Target, a TrmH family RNA methyltransferase from a Planctomycetaceae bacterium: MSEFVHQRHKQVTSLREPRELIIACPEMQSHINVSRMVRAAACCGVTRFIACGNVKIDSKISRGGEQQMSFEVRRSLRPVLQKLQRAGYPLIGLEQTTNSQNIHQFRFPAKCVLIIGHERKGIIDDVLEILDQTIEIPVWGEPFSYNAATAASMALYEYCRQFPN

Starting design, a 74-residue minibinder: SLDPLKDAREMLRELAEAARRKGGDGGELRETYRKVKVLADKIKEAQEAGAPTTEIDDLFYEADEPYQKVMQAQ

Folding the sequences together gives this model.
């Protein structure tokens, strides 16, 4: 008998309380990237996903993750982010900046918004201005940066590692 | 984005166009247009008065919410 047998559709890992984790992104260039982020966010127990612009979700990629969270579309990020900040959500940007913290050394607040940058532009200046912190994922090789959805998934997992229950 | 009034006026153009395409079935779109129009006028007045960006962003958020709801329902 094999020691390893497929166990498909295993029950999700339980949480003591719903996460107070929100992910937000600008109008992304690629609907594939948004769809990947939606799947990763749903699997990580994100409660609210904020996307911008003309959003199209490919359900073959997202596997219905947008139906497992509050999924909303805005025309721009800054107004909704300022309201969240005033409601007590620290704004954490995933962006390499002069003051970014290495994600391995960063302690996430349990209640926060994780902001993802555009594939080419990153986080634009009018959003950077209002962030509470920026974090970066170390890059050990060329081409010097991760794909935006990949980076988002890695940052989401680090949050989950810090808040496993 | 960088110009909330320009963005609000673009919402108005999109709502008006959608309402024209729907004809008699465009009532919710026209109601939303009127609401967004009031808020766009308030954004203009706030900008001219030198209001803080937080006040202008709040007005924009108030317009964006019903706009997104009615456009997603189409």
């Amino acid at each position: 008998m094999s020691e390893f047998v497929h166990q498909r559709h295993k029950q999700v890992t339980s949480l003591r309380e719903p996460r107070e984790l929100i992910i937000a992104c600008p109008e992304m260039q690629s609907h594939i990237n948004v769809s990947r982020m939606v799947r990763a966010a749903a699997c990580c127990g994100v409660t609210r996903f904020i996307a911008c612009g003309n959003v199209k979700i490919d359900s073959k990629i997202s596997r219905g993750g947008e139906q497992q969270m509050s999924f909303e579309v805005r025309r721009s990020l800054r107004p909704v982010l300022q309201k969240l900040q005033r409601a007590g959500y620290p704004l954490i940007g995933l962006e390499q900046t002069t003051n970014s913290q290495n994600i391995h050394q960063f302690r996430f607040p349990a209640k926060c918004v994780l902001i993802i940058g555009h594939e080419r532009k990153g986080i634009i200046d009018d959003v950077l201005e209002i962030l509470d912190q920026t974090i970066e994922i170390p890059v050990w090789g060329e081409p010097f940066s991760y794909n935006a959805a990949t980076a988002a998934s890695m940052a989401l997992y680090e949050y989950c590692r810090q808040f496993p229950n | 984005s960088l110009d909330p009034l320009k963005d609000a006026r673009e919402m108005l153009r999109e709502l008006a166009e959608a309402a024209r395409r729907k004809g008699g079935d465009g009532g919710e779109l026209r109601e939303t247009y009127r609401k967004v129009k009031v808020l766009a006028d308030k954004i203009k007045e706030a900008q001219e008065a030198g209001a803080p960006t937080t006040e202008i962003d709040d007005l924009f958020y108030e317009a964006d919410e019903p706009y997104q709801k009615v456009m997603q329902a189409q």

The site comprised a target strand (Val73, Arg74), a loop (Arg75, Ser76) and a helix (Arg78, Pro79, Val80, Gln82, Lys83, Arg86). The binder's first helix met Arg75 through Glu10, Met11 and Glu14, while its third helix lay across the site with Asp57, Asp58, Phe60, Tyr61, Asp64 and Gln68.

All structures and changes in binding came from computation, not experiment. Each trial mutated the baseline, the best binder design up to that point.

## Trial 1: Met11 and Tyr67

Met11→Arg with Tyr67→Trp was predicted to be severely damaging, and no reliable complex emerged. Met11 had rested against the target's Arg75, which Tyr67 only grazed. Charge repulsion or the bulkier ring could have been responsible.

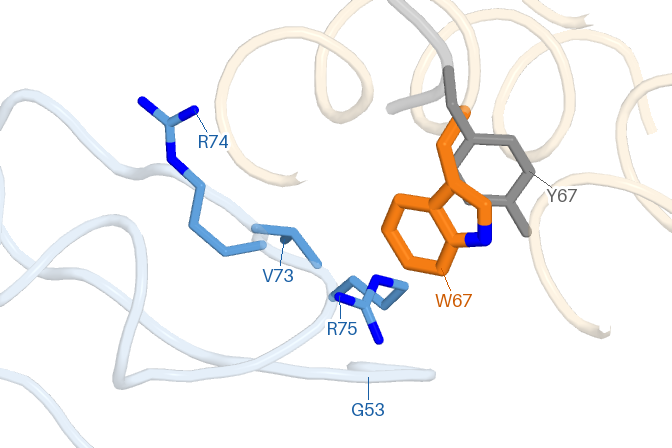
Tyr67→Trp near target Val73, Arg74 and Arg75, with the old side chain gray, the new one orange and target residues blue. Each close-up shows one of several predicted models, with close polar atoms joined by dashes; the description keeps to bonds found in a majority of the models.

## Trial 2: Tyr61 and Gln72

Predicted affinity rose with Tyr61→Glu and Gln72→Ile, and both were carried forward. Tyr61 had hydrogen-bonded to target Arg74 and contacted Val80 and Lys83. Glu61 instead formed a salt bridge with Arg74 and touched Pro79 and Val80. Ile72 settled against target Val73, which glutamine had scarcely reached, and the binder's Ser1, Phe60 and Asp64 gained contacts with target Ser76. Either the charge pairing or the hydrophobic contact may have helped.

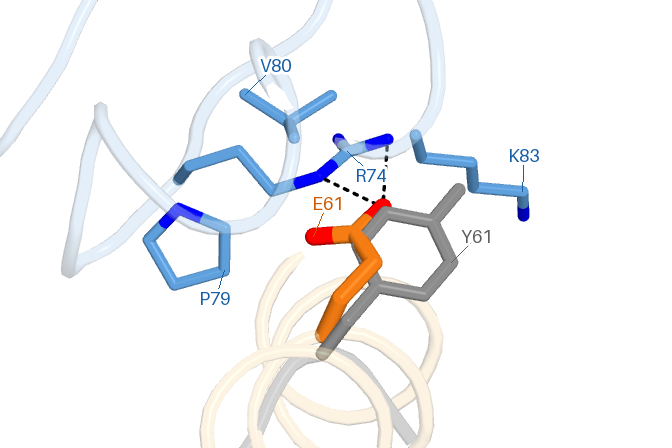
Tyr61→Glu beside target Arg74, Pro79, Val80 and Lys83.

## Trial 3: Asp64

The Asp64→Ala variant was expected to be a much weaker binder. Asp64 had lain against target Arg74 and Arg75 and hydrogen-bonded to the backbone of Arg75 and Ser76. Alanine's side chain cannot make such bonds, and the complex could no longer be placed with confidence, suggesting that the carboxylate anchored the loop.

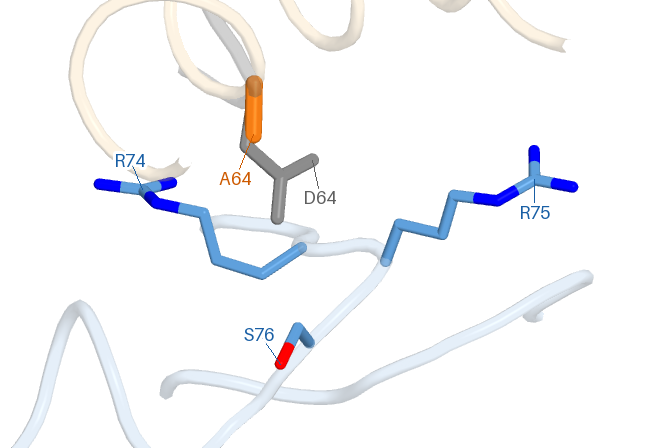
Asp64→Ala overlaid on the baseline pose, with target Arg74, Arg75 and Ser76.

## Trial 4: Met11 and Glu65

With Met11→Lys and Glu65→Gln, predicted affinity fell sharply and the binding mode became uncertain. Met11 had contacted target Arg75, and Glu65 target Arg74. Adding a positive charge and removing a negative one probably both suited these arginines poorly, although the effects were not separated.

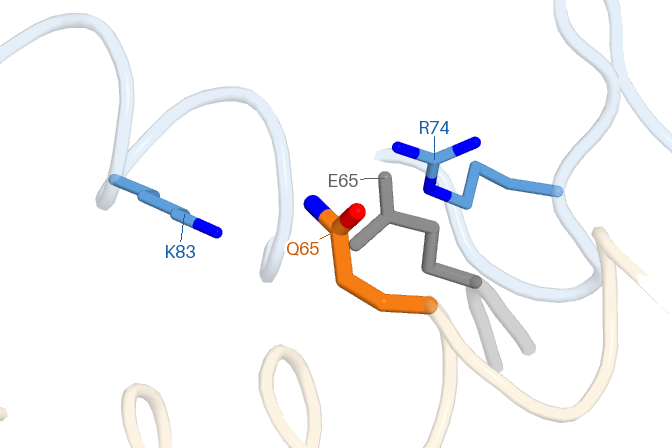
Glu65→Gln overlaid on the baseline pose, with target Arg74 and Lys83.

## Trial 5: Gln68

Gln68→Tyr was predicted to be tolerated, with no clear gain, and was not kept. The ring preserved glutamine's contacts with target Val73 and Arg74 and also reached Arg75, but the added contact brought no evident benefit.

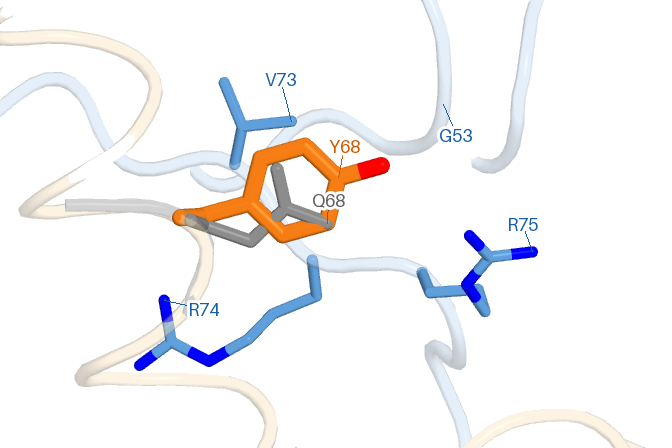
Gln68→Tyr beside target Val73, Arg74 and Arg75.

## Trial 6: Phe60 and Asp64

Combining Phe60→Gln with Asp64→Ser caused a large fall in predicted affinity and left no dependable model of the complex. Phe60 had covered target Arg75 and Ser76, whose backbone Asp64 had bonded. Serine is shorter and uncharged, so it may have failed as alanine did, but the ring was lost at the same time.

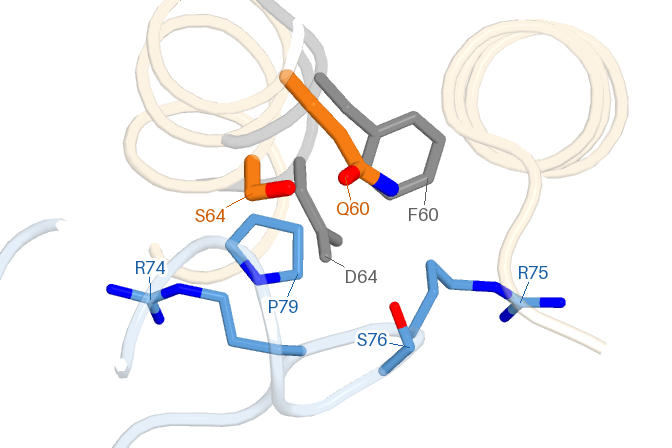
Phe60→Gln and Asp64→Ser with target Arg74, Arg75, Ser76 and Pro79.

## Trial 7: Leu2

Leu2→Trp was predicted to be strongly advantageous and entered the baseline. Leucine, in the binder's N-terminal loop, had made no persistent target contact. Tryptophan lay against target Ser76, Arg78 and Pro79, and its backbone hydrogen-bonded to Asp126 on another target helix. The broad indole probably helped by burying more surface. Binder Asp57 and Tyr67 also gained hydrogen bonds to target Gln82 and Arg75, respectively, while Ser1 and Phe60 left Ser76.

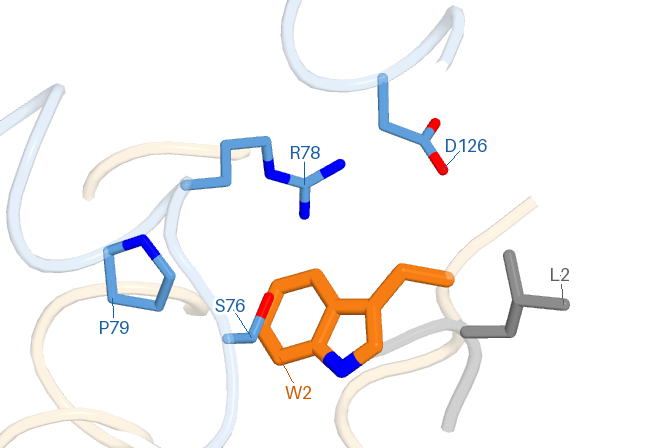
Leu2→Trp with target Ser76, Arg78, Pro79 and Asp126.

## Trial 8: Thr54 and Gln68

Thr54→Pro together with Gln68→Arg gave what was expected to be a far weaker binder. Pro54 moved closer to target Gln82, but Arg68 lost the Val73 contact and brought a positive charge near target Arg74. Binder Asp64 also lost its bond to the Arg75 backbone. Repulsion was a plausible cause, though proline may also have disturbed the third helix.

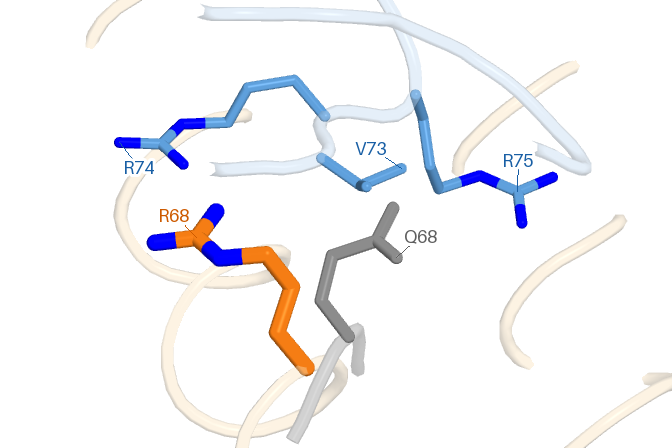
Gln68→Arg beside target Val73, Arg74 and Arg75.

## Trial 9: Glu61 and Pro66

Glu61→Phe with Pro66→Leu raised predicted affinity, and the pair became part of the baseline. Phe61 gave up glutamate's salt bridge but spread across target Arg74, Pro79, Val80 and Lys83. Binder Glu65 took over the bridge to Arg74, and Asp58 gained one to Lys83. Neither residue at position 66 had steady target contact, though removing proline may have stabilized the helix. The credit could not be assigned to one mutation.

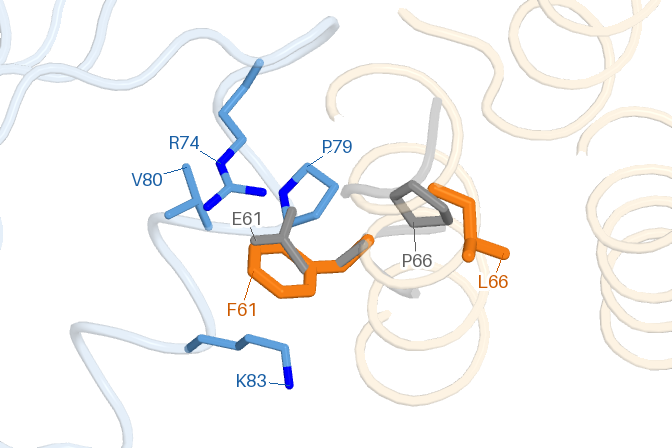
Glu61→Phe and Pro66→Leu, with target Arg74, Pro79, Val80 and Lys83.

## Trial 10: Glu14 and Glu65

Predicted affinity dropped steeply with Glu14→Ile and Glu65→Arg, and the binder had no well-defined placement. The glutamates had formed salt bridges with target Arg75 and Arg74, respectively. Removing both acids, and reversing one charge, probably undid the electrostatic match.

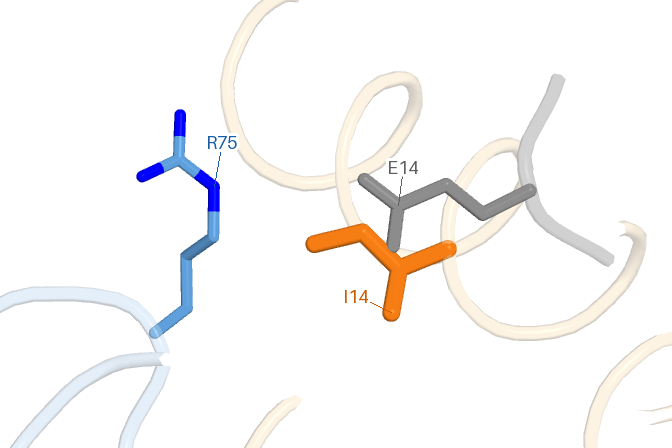
Glu14→Ile near target Arg75.

## Trial 11: Phe61 and Tyr67

The variant carrying Phe61→Met and Tyr67→Leu was expected to be a weaker binder. Met61 still met target Pro79, Val80 and Lys83 but not Arg74. Leu67 could not reproduce tyrosine's hydrogen bond and hardly reached target Arg75, and binder Asp58 lost its bridge to Lys83. The loss of either ring may have mattered.

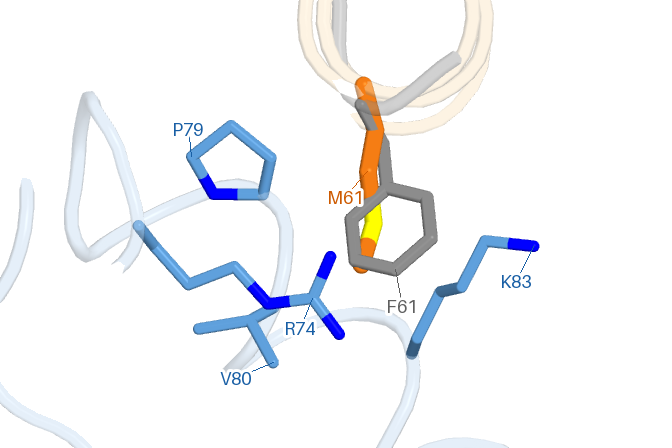
Phe61→Met beside target Arg74, Pro79, Val80 and Lys83.

## Trial 12: Asp7 and Phe61

Asp7→Glu plus Phe61→Asn was predicted to be highly damaging. Glu7 retained aspartate's salt bridge to target Arg75. Asn61 hydrogen-bonded to target Arg74 and the Pro79 backbone but abandoned Val80 and Lys83, and binder Ser1, Asp58 and Tyr67 lost polar contacts. Reduced nonpolar coverage was a likely contributor, although it was not isolated.

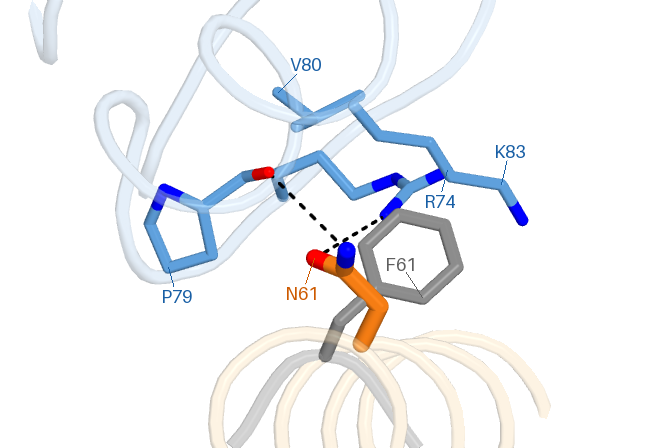
Phe61→Asn beside target Arg74, Pro79, Val80 and Lys83.

## Trial 13: Phe60

Phe60→Met lowered predicted affinity. The ring had spanned target Arg75 and Pro79, whereas methionine only brushed Pro79, and binder Tyr67 also disengaged from Arg75. A flexible chain seemed a poor substitute for a flat face against the arginine.

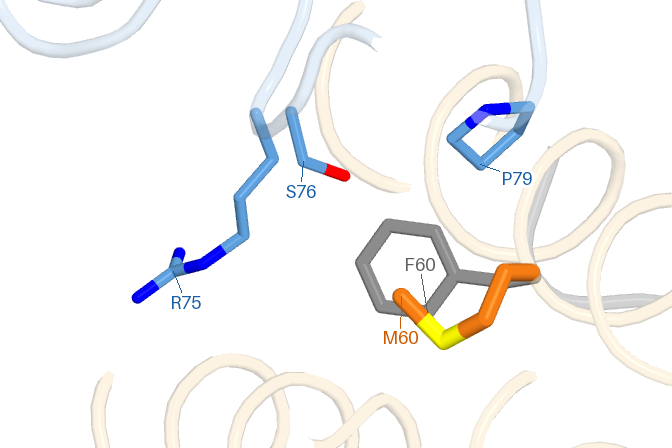
Phe60→Met with target Arg75, Ser76 and Pro79.

## Trial 14: Phe60

Predicted affinity fell with Phe60→Leu. Leucine kept the contact with target Pro79 but missed Arg75, and binder Asp7 lost its salt bridge to that arginine. Extra contacts from Trp2 did not compensate. Hydrophobicity alone appeared insufficient here.

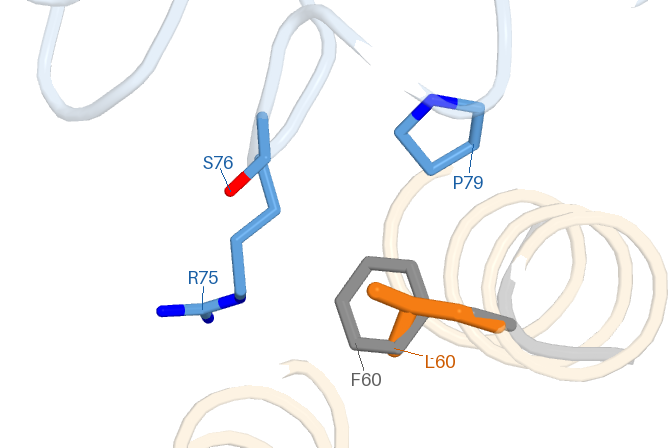
Phe60→Leu with target Arg75, Ser76 and Pro79.

## Trial 15: Asp58 and Tyr67

Asp58→Glu paired with Tyr67→Trp was expected to yield a much weaker binder. Glu58 preserved the salt bridges to target Lys83 and Arg86, while Trp67 lost tyrosine's hydrogen bond to Arg75 and most of the contact. This pointed toward position 67, also mutated in trial 1, but tryptophan was never tested there alone.

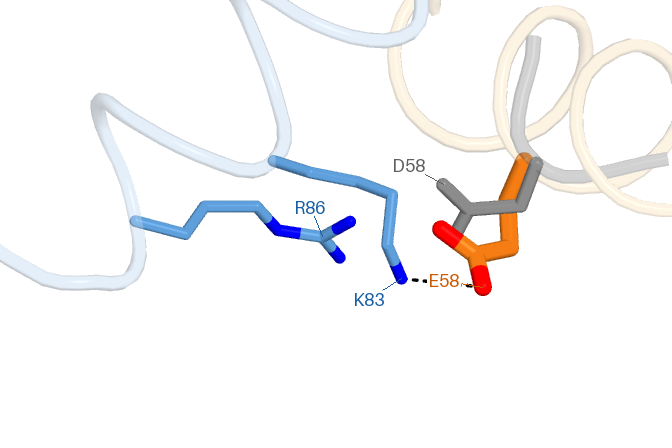
Asp58→Glu with target Lys83 and Arg86.

## Trial 16: Phe60

Phe60→Tyr produced a large drop in predicted affinity. The ring stayed against target Pro79 but exchanged Arg75 for Ser76, perhaps because the hydroxyl did not fit the original position. Methionine and leucine had also lost Arg75, so the contacts did not explain why tyrosine cost more.

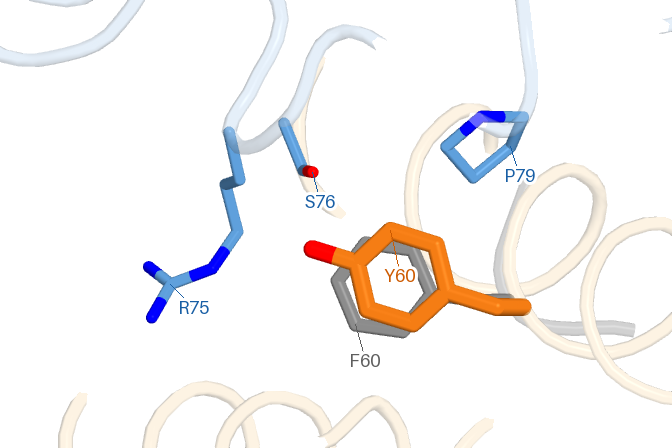
Phe60→Tyr with target Arg75, Ser76 and Pro79.

## Trial 17: Glu10

Glu10→Gln left predicted affinity essentially unchanged and was not adopted. Both side chains made only marginal contact with target Arg75, so this peripheral charge appeared dispensable.

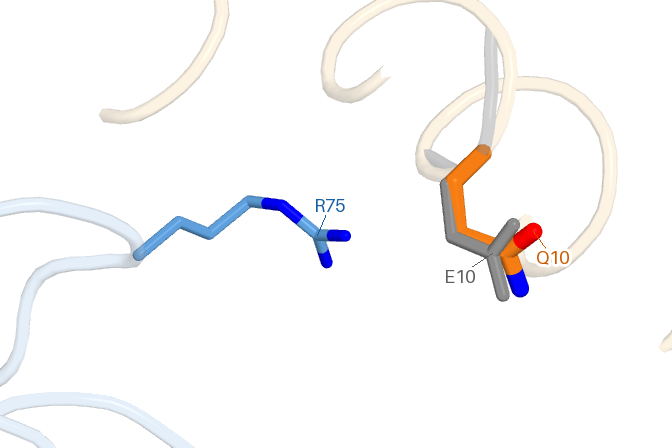
Glu10→Gln near target Arg75.

## Trial 18: Asp57 and Glu65

Asp57→Glu with Glu65→Pro was predicted to be very damaging, with no trustworthy bound arrangement. Asp57 had formed a salt bridge with target Arg78 and touched Pro79 and Gln82, while Glu65 had paired with target Arg74. Proline removed that charge and may have distorted the helix, but the longer acid at position 57 could also have contributed.

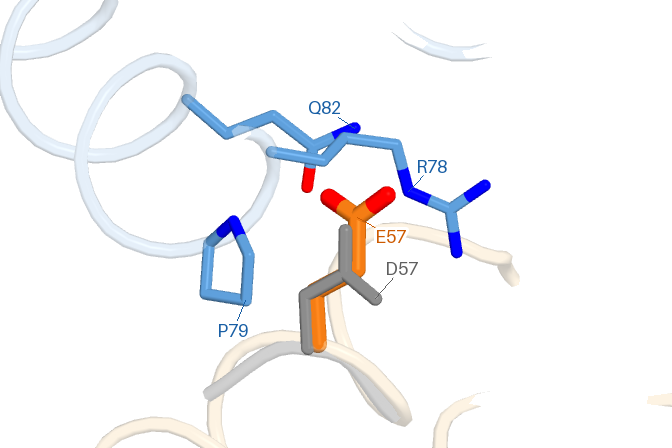
Asp57→Glu overlaid on the baseline pose, with target Arg78, Pro79 and Gln82.

## Final design

The best design came from trial 9 and differed from the start by Leu2→Trp, Tyr61→Phe, Pro66→Leu and Gln72→Ile. Its interface was modelled with confidence, and it was expected to be a far stronger binder than the starting design.

Final sequence: SWDPLKDAREMLRELAEAARRKGGDGGELRETYRKVKVLADKIKEAQEAGAPTTEIDDLFFEADELYQKVMIAQ

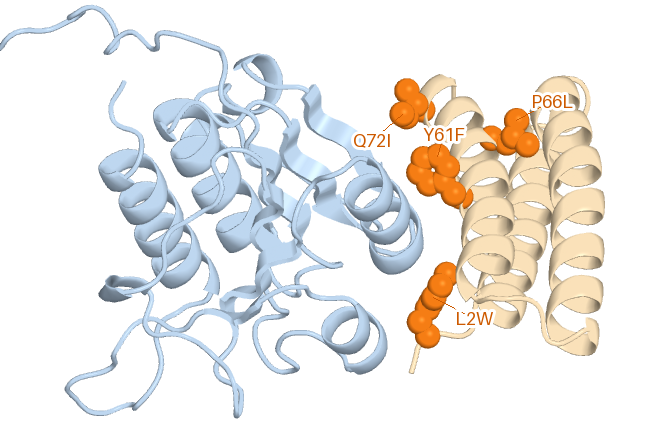
The final complex, with the target pale blue, the binder pale orange and side chains that differ from the start as orange spheres.

## What the predictions favored

The predictions favored acids facing the target's basic side chains, with aromatic rings covering the surface between them. Binder Asp7 and Glu14 paired with target Arg75, Glu65 with Arg74, Asp57 with Arg78, and Asp58 with Lys83 and Arg86. Asp64 held the target loop's backbone.

Single mutations gave the clearest support to three binder residues: Trp2 over target Ser76, Arg78 and Pro79; Phe60 across Arg75 and Pro79; and Asp64. Paired mutations suggested keeping Phe61 over target Pro79 and Val80, along with nonpolar Met11 and hydrogen-bonding Tyr67 beside Arg75. Position 10 tolerated glutamine, and position 68 tyrosine.

The predictions argued against replacing Phe60, even with tyrosine, or removing the Asp64 carboxylate. Less conclusively, because these changes never came alone, they disfavored positive charges at positions 11, 65 and 68 and new prolines in the third helix.